# Reviewing minibinder mutations against an Hcp1 family effector

The binder covers a largely hydrophobic face of β-strands, plus nearby loops, on a bacterial Hcp1 family type VI secretion system effector. A computed interface score lies behind every effect on binding described here, and the structures are likewise models rather than measurements.

Target: MATDIFLKFTSKVEGESSDSKHKGEIEISSYGFGVTNQGTSGHGGGAGAGKADFQDLHFTKSVDKSTPNLLKFTAEGKHFEEALITVRKAGGGQQEYLKITLNDVFITSYHSDGHSGAVPSESFTLNFTKVKLEYSPQKADGSLEPSISGGYNVKENKSF

Starting binder: GPSYSFSNPEQREAAMDRLAELMERNPAGDPEAARIIALFFEMFAGLFSEPQREAWRRFLRRR

The two are predicted to dock like this:
């Protein structure tokens, strides 16, 4: 099933979404999110797992009106208080089944690719101090089950 | 708010049980659902006991 992915910063980095619930947000083609923990990789670790090791969040998108600011703010090292990623099933109901909230955000890389005959694509990464996930599994009828949620502070190496 | 929040001490055990249920229910492998469930486990692995973490490792190896 096709999905919609929207990205919104607390500061003025506007995209081109015309969606009634996400107007002006950045439309994202793909996101990548990874975390590992020593306590899940083997038989180590005493009473608690080791710290979670997060990669920066990676995004791809087509070039749009956010592109100049993404490039500029990468170069300037601009701080954003929050970025919100919303993932939704396309089609009936448009159920928002995953939200990722990042706090104390920097754009840490920007890359642009051009190909003959195609709309230019770009990618960028976000570093953050805190991440919160909220995931709502979807029933067969398309409605959402109760969510599971939690946050992690990567600087303090603990949940919140 | 959600009833399965790792951030709420009163809901934490229910959230852990819910995560285990979601892992078992996704055997056919919706790849996105499986990845999201694994992210939760990695983020909150420190809240699980060692037997619980071992059960999780066995489950992941089967997938």

The binder's 63 residues form a short strand and three helices. Its strand pairs with target Ser149, its first helix lies beside target Glu145 and Ile148, and its second crosses the sheet. Residues are the binder's unless marked as the target's. Each candidate is built on the current lead, initially this starting design.

## Leu19→Glu, Arg25→Phe and Ala33→Val

Leu19 rests against target Ile148, Arg25 forms a salt bridge with target Glu145, and Ala33 grazes target Tyr135. Relative to the current lead, this candidate is predicted to bind far worse. No reliable complex emerges. Placing a charge beside hydrophobic target Ile148 is one plausible cause.

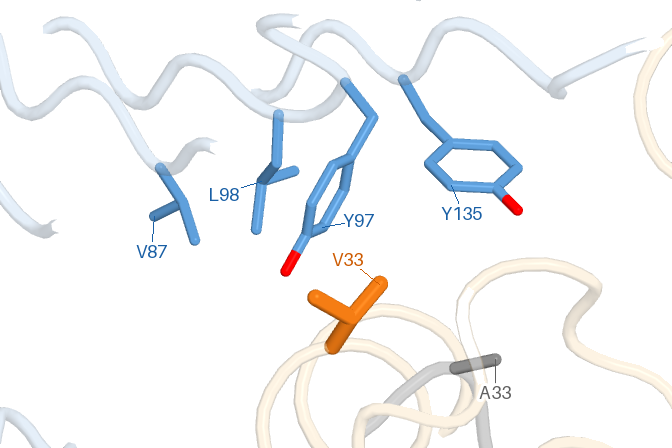
Ala33→Val near target Tyr97, Leu98 and Tyr135, with the old side chain gray, the new one orange and target residues blue. In every panel, a dashed line is a polar contact in that particular model; the text goes by what most predictions agree on, which may be fewer bonds.

## Arg18→Lys and Ala45→Leu

Arg18 pairs with target Glu145 and leans on target Ile148, while Ala45 meets target Asn37. Carrying these mutations, the binder is predicted to be weaker than the current lead. Leu45 still meets target Asn37. Lys18 keeps the salt bridge but leaves target Ile148, so charge alone may not suffice here.

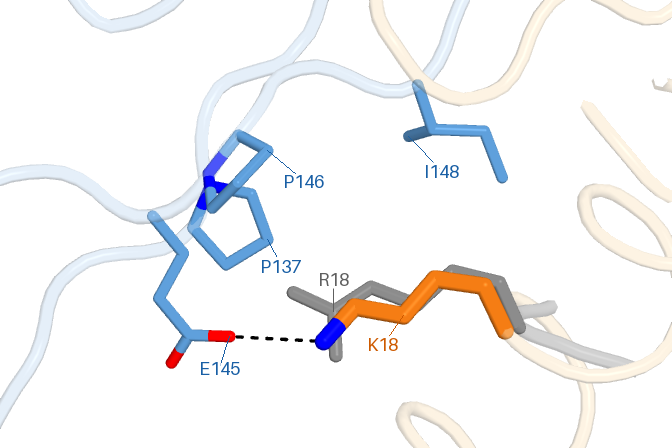
Arg18→Lys beside target Glu145, Pro146 and Ile148.

## Phe6→Gln and Arg57→Ala

Phe6 covers target Ile148 and shares a backbone hydrogen bond with target Ser149; Arg57 hydrogen-bonds to the backbone of target Gly39. This form is expected to grip far less tightly. Neither replacement holds a lasting contact, and the binder shifts, loosening Tyr4 and Ser7. Either lost anchor could be responsible.

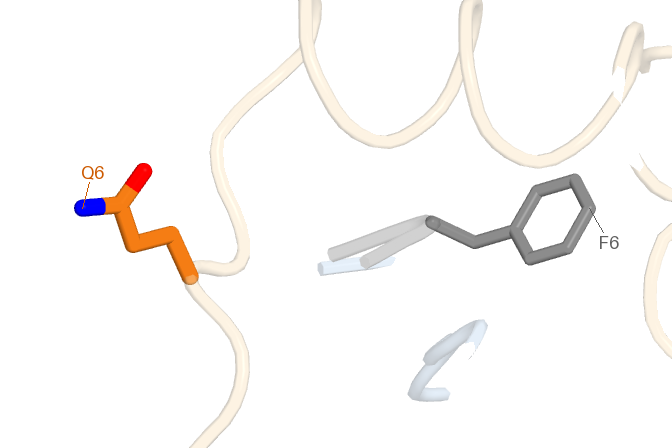
Phe6→Gln, with the old binder overlaid on the new pose and no target residue near enough to draw.

## Arg35→Met and Phe40→Leu

Arg35 hydrogen-bonds to target Tyr31, and Phe40 sits among target Leu133, Tyr135, Ile148 and Ser149. Predicted binding is about the same as the current lead's. Met35 lies against target Tyr31 and Phe33, perhaps offsetting the lost bond. Leu40 retains the hydrophobic contacts with target Leu133 and Ile148.

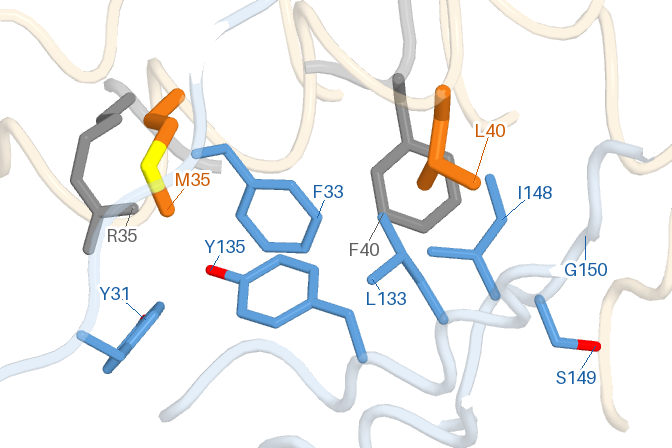
Phe40→Leu and Arg35→Met among target Tyr31, Phe33, Leu133 and Ile148.

## Leu19→Ile and Ile36→Val

Leu19 touches target Ile148, and Ile36 touches target Leu98 and Tyr135. With both mutations, modelled affinity is essentially unchanged. The replacements keep those partners, suggesting that these sites accept modest changes in aliphatic shape.

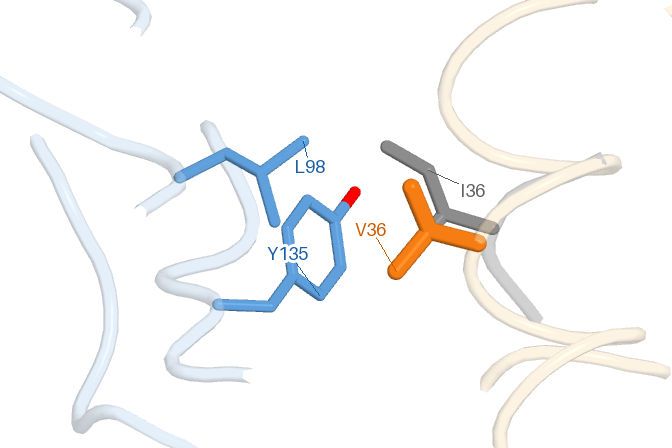
Ile36→Val against target Leu98 and Tyr135.

## Glu32→Gln and Glu50→Val

Glu32 hydrogen-bonds to target Tyr31 and Tyr97, while Glu50 has no lasting partner on the target. This version is predicted to hold the target less tightly. Gln32 bonds only to target Tyr97, and Val50 just brushes target Thr40. A carboxylate probably bridges the two tyrosine hydroxyls better than an amide.

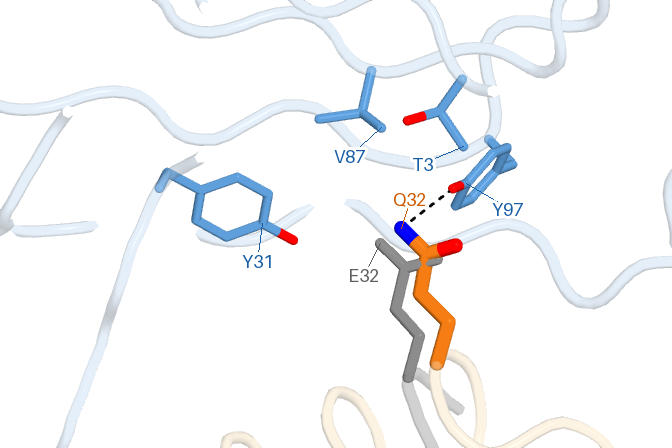
Glu32→Gln near target Tyr31 and Tyr97.

## Phe44→Ile and Arg53→Ala

Phe44 lies over target Gly150, Gly151 and Ser159; Arg53 skims target Gly39 and Ala47. Against the current lead, predicted binding is much worse. Ile44 only grazes target Ser159, and Ala53 only target Ala49. Glycines expose a flat stretch of backbone, which a ring probably covers better than a branched chain.

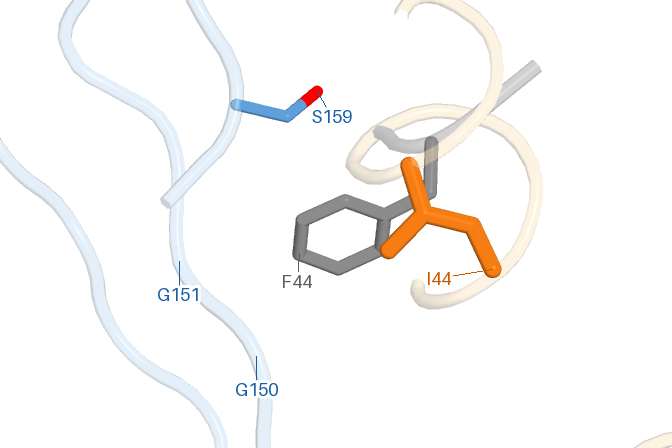
Phe44→Ile over target Gly150, Gly151 and Ser159.

## Gly46→Ala and Glu50→Asn

Gly46 lightly touches target Ala49, and Glu50 has no persistent contact. With these mutations, the binder is computed to be about as strong as the current lead. Ala46 gains a backbone hydrogen bond to target Ala49, without evident benefit. Asn50 stays unengaged, which points toward position 32 as the source of the earlier loss.

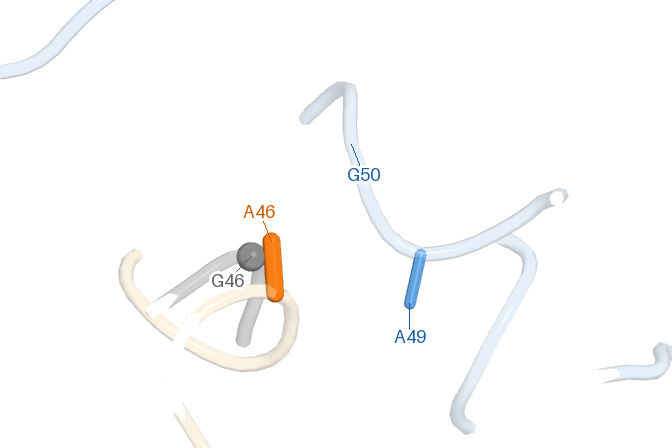
Gly46→Ala beside target Ala49 and Gly50.

## Arg18→Tyr, Ala45→Leu and Trp56→Tyr

Arg18 engages target Glu145 and Ile148, Ala45 meets target Asn37, and Trp56 has no regular target partner. This form is predicted to grip more tightly and becomes the current lead, with all three mutations carried forward.

Tyr18 trades the salt bridge for a hydrogen bond to the backbone of target Pro146, and its ring covers target Pro146 and Ile148. Leu45 keeps target Asn37, while Tyr56 makes no firm contact in this model. Since Leu45 also accompanied the less favorable Lys18, the ring at 18 is the likeliest contributor, though it is not isolated.

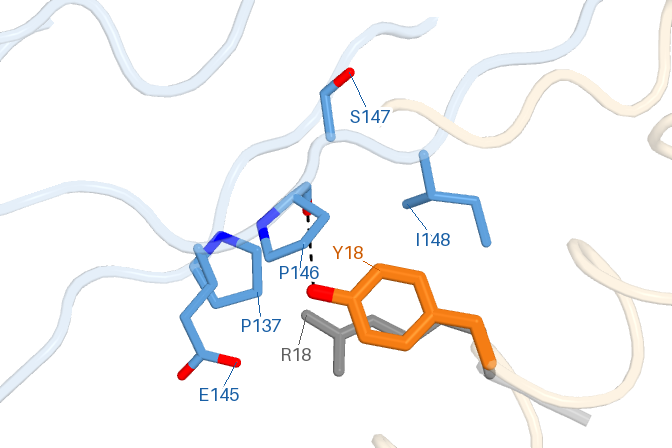
Arg18→Tyr beside target Glu145, Pro146 and Ile148.

## Phe6→Met, Ser7→Asp and Gly46→Leu

Phe6 contacts target Ile148 and Ser149, Ser7 bonds to the backbone of target Phe160, and Gly46 brushes target Ala49. Relative to the current lead, predicted binding changes little. Met6 preserves the strand pairing and turns toward target Gly150, Asp7 bonds to the backbone of target Gly151, and Leu46 rests on target Ala49. The new contacts seem to balance those lost.

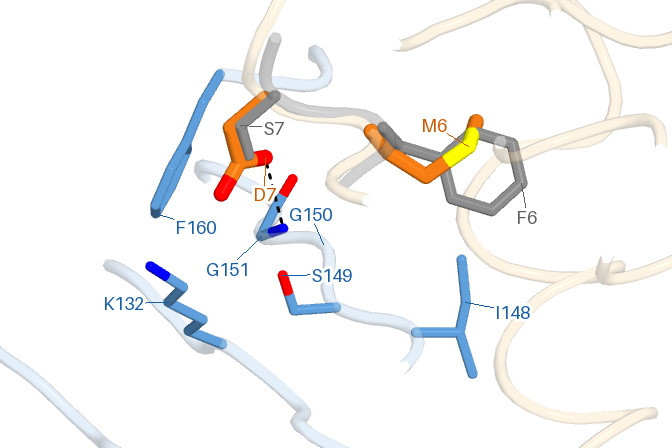
Ser7→Asp and Phe6→Met near target Ser149, Gly150, Gly151 and Phe160.

## Ala15→Leu and Arg25→Lys

Ala15 just reaches target Ile148, and Arg25 pairs with target Glu145. Carrying this pair, the binder is expected to be far weaker. Leu15 presses against target Ile148, Lys25 loses the salt bridge, and Tyr18 swings from target Pro146 toward target Pro137 and Glu145. Extra bulk at 15 may crowd the tyrosine out of place.

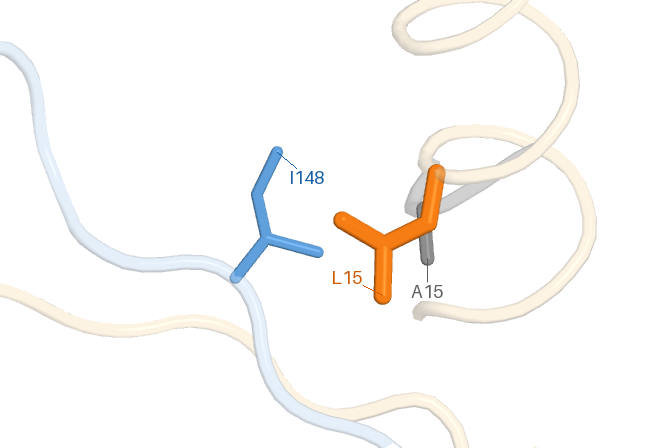
Ala15→Leu beside target Ile148.

## Arg25→Ile and Leu39→Gln

Arg25 bridges to target Glu145, while Leu39 lies on target Phe33, Val35 and Leu133. In the model, this form grips about as tightly as the current lead. Gln39 gives up target Leu133 but bonds to the backbone of target Phe33. Ile25 falls out of contact, so the salt bridge looks dispensable and is unlikely alone to explain the previous drop.

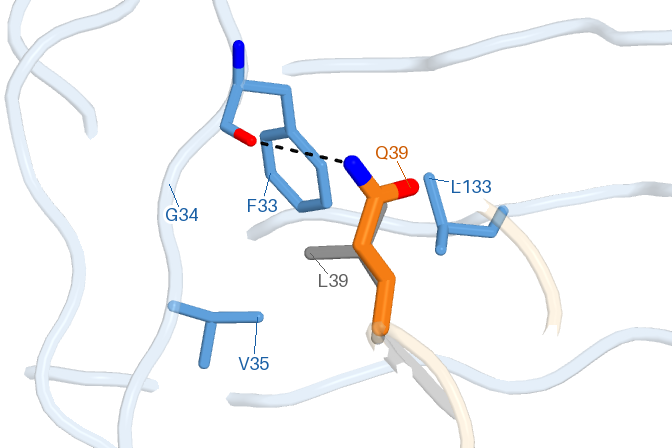
Leu39→Gln over target Phe33, Val35 and Leu133.

## Leu22→Gln and Leu39→Asp

Leu22 touches target Pro137, and Leu39 covers target Phe33, Val35 and Leu133. Predicted binding stays roughly level with the current lead's. Gln22 keeps its partner, and Asp39 still meets target Phe33 and Val35. Tolerance of even a charge suggests that leucine contributes little at 39.

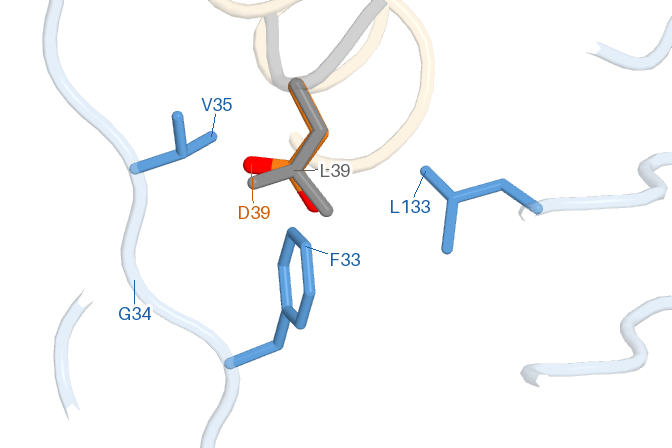
Leu39→Asp near target Phe33, Val35 and Leu133.

## Ser3→Gly and Leu39→Ala

Ser3 grazes target Ser147, and Leu39 spans target Phe33, Val35 and Leu133. With these mutations, the binder is predicted to be stronger; it becomes the current lead and both are kept.

Gly3 skims target Pro146 and Ser147, and Ala39 touches only target Phe33. Arg35 now also lies against target Phe33, and Glu42 against target Asn37. A smaller side chain may let the helix settle, or glycine may free the strand's start, but the contacts do not decide between them.

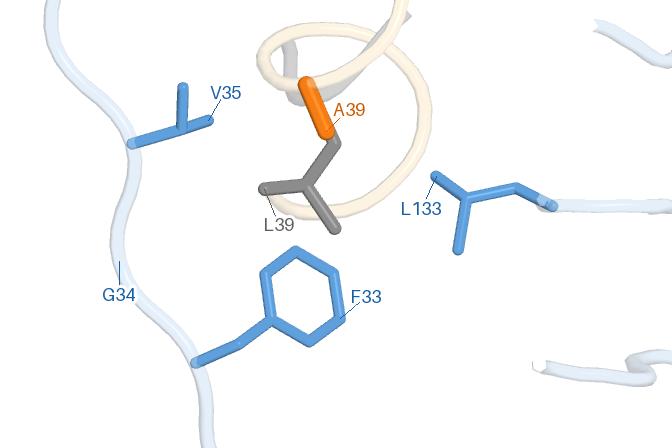
Leu39→Ala above target Phe33, Val35 and Leu133.

## Phe6→Leu, Ile37→Tyr and Leu47→Tyr

Phe6 contacts target Ile148 and Ser149, whereas Ile37 and Leu47 have no lasting target partners. This form is expected to hold on about as tightly as the current lead. Leu6 preserves both contacts, suggesting that a nonpolar chain can replace the ring. Tyr37 reaches target Tyr135 and Tyr47 brushes target Ser159, while Leu45 leaves target Asn37.

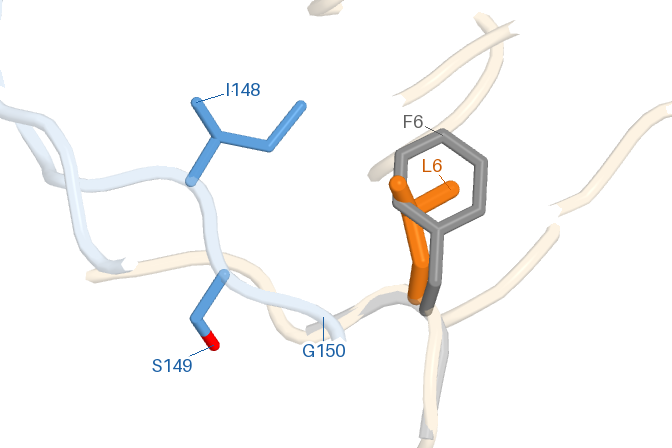
Phe6→Leu beside target Ile148, Ser149 and Gly150.

## Ile37→Tyr and Phe40→Leu

Ile37 does not consistently reach the target, and Phe40 meets target Leu133, Ile148 and Ser149. Compared with the current lead, predicted binding is similar. Tyr37 again finds target Tyr135 with no net gain. Leu40 covers target Leu133, Ile148 and Gly150, apparently filling the site adequately.

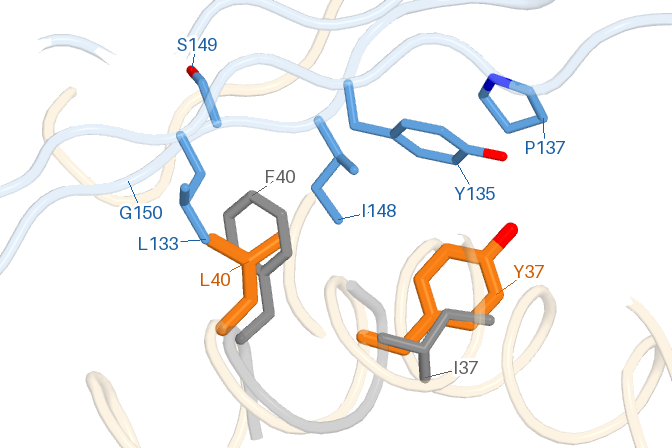
Phe40→Leu and Ile37→Tyr near target Leu133, Tyr135 and Ile148.

## Ala15→Arg and Arg57→Ile

Ala15 sits at the edge of target Ile148, and Arg57 bonds to the backbone of target Gly39. Carrying both mutations, the binder is predicted to be much weaker. The model finds no dependable placement for it. Enlarging 15 and losing Arg57 have each accompanied a large drop before, so either or both may matter.

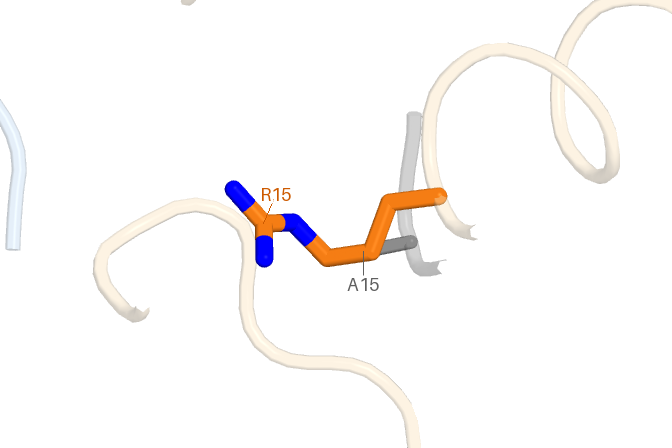
Ala15→Arg, with no target residue close enough to show.

## Phe6→Leu, Phe40→Leu and Leu45→Ala

Phe6 and Phe40 both touch target Ile148 and Ser149, and Leu45 now reaches target Asn37, Gly39, Thr40 and Ala49. The computed grip is about equal to the current lead's. Both new leucines preserve their predecessors' contacts. Ala45 only brushes target Asn37 and Thr40, suggesting that Leu45's wider reach adds little.

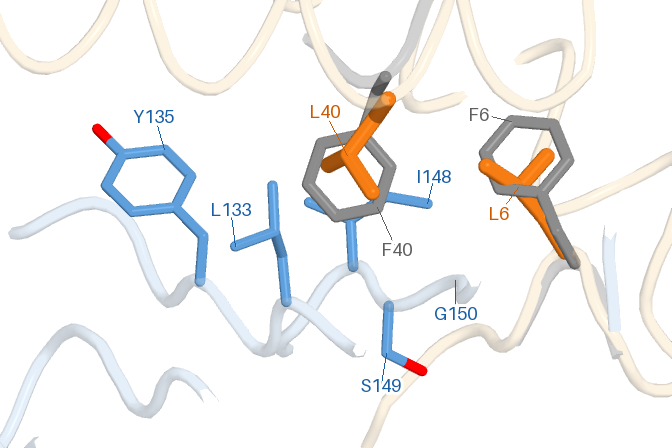
Phe40→Leu and Phe6→Leu around target Leu133, Ile148 and Ser149.

## The resulting design

The best design carries Ser3→Gly, Arg18→Tyr, Leu39→Ala, Ala45→Leu and Trp56→Tyr. It is predicted to bind better than the start, with a confidently modelled interface.

Final binder: GPGYSFSNPEQREAAMDYLAELMERNPAGDPEAARIIAAFFEMFLGLFSEPQREAYRRFLRRR

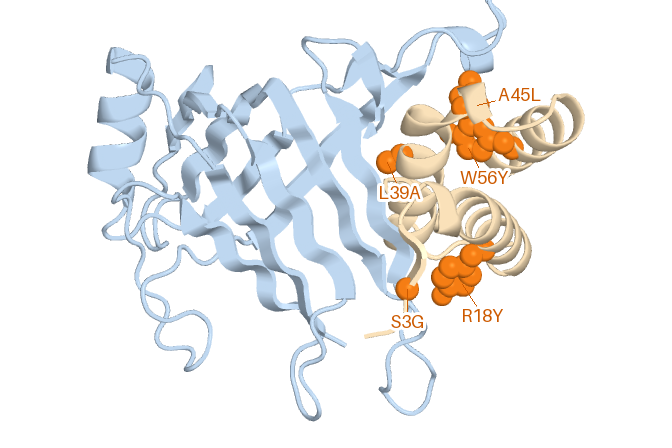
The whole final complex, with the target pale blue, the binder pale orange and side chains that differ from the start as orange spheres.

## What this target wants from a binder

The predictions favor a strand paired with target Ser147 and Ser149, and nonpolar cover around target Ile148: Phe, Leu or Met at 6, Leu or Ile at 19, and Phe or Leu at 40. At 18 they favor tyrosine, which offers both a ring and a hydrogen bond.

Along the second helix, they favor Glu32 between target Tyr31 and Tyr97, Ile or Val at 36, and Phe44 over the target's glycines. Position 39 accepts varied side chains, with alanine in the best design. Glu42 and Met43 also carry the modelled interface, though neither is varied.

The predictions argue against bulk at 15, polar residues at 6 or 19, isoleucine at 44 and losing Arg57's bond to target Gly39. Each warning comes from combined mutations and remains an inference. Added contacts at 37 and 46 bring no evident predicted gain.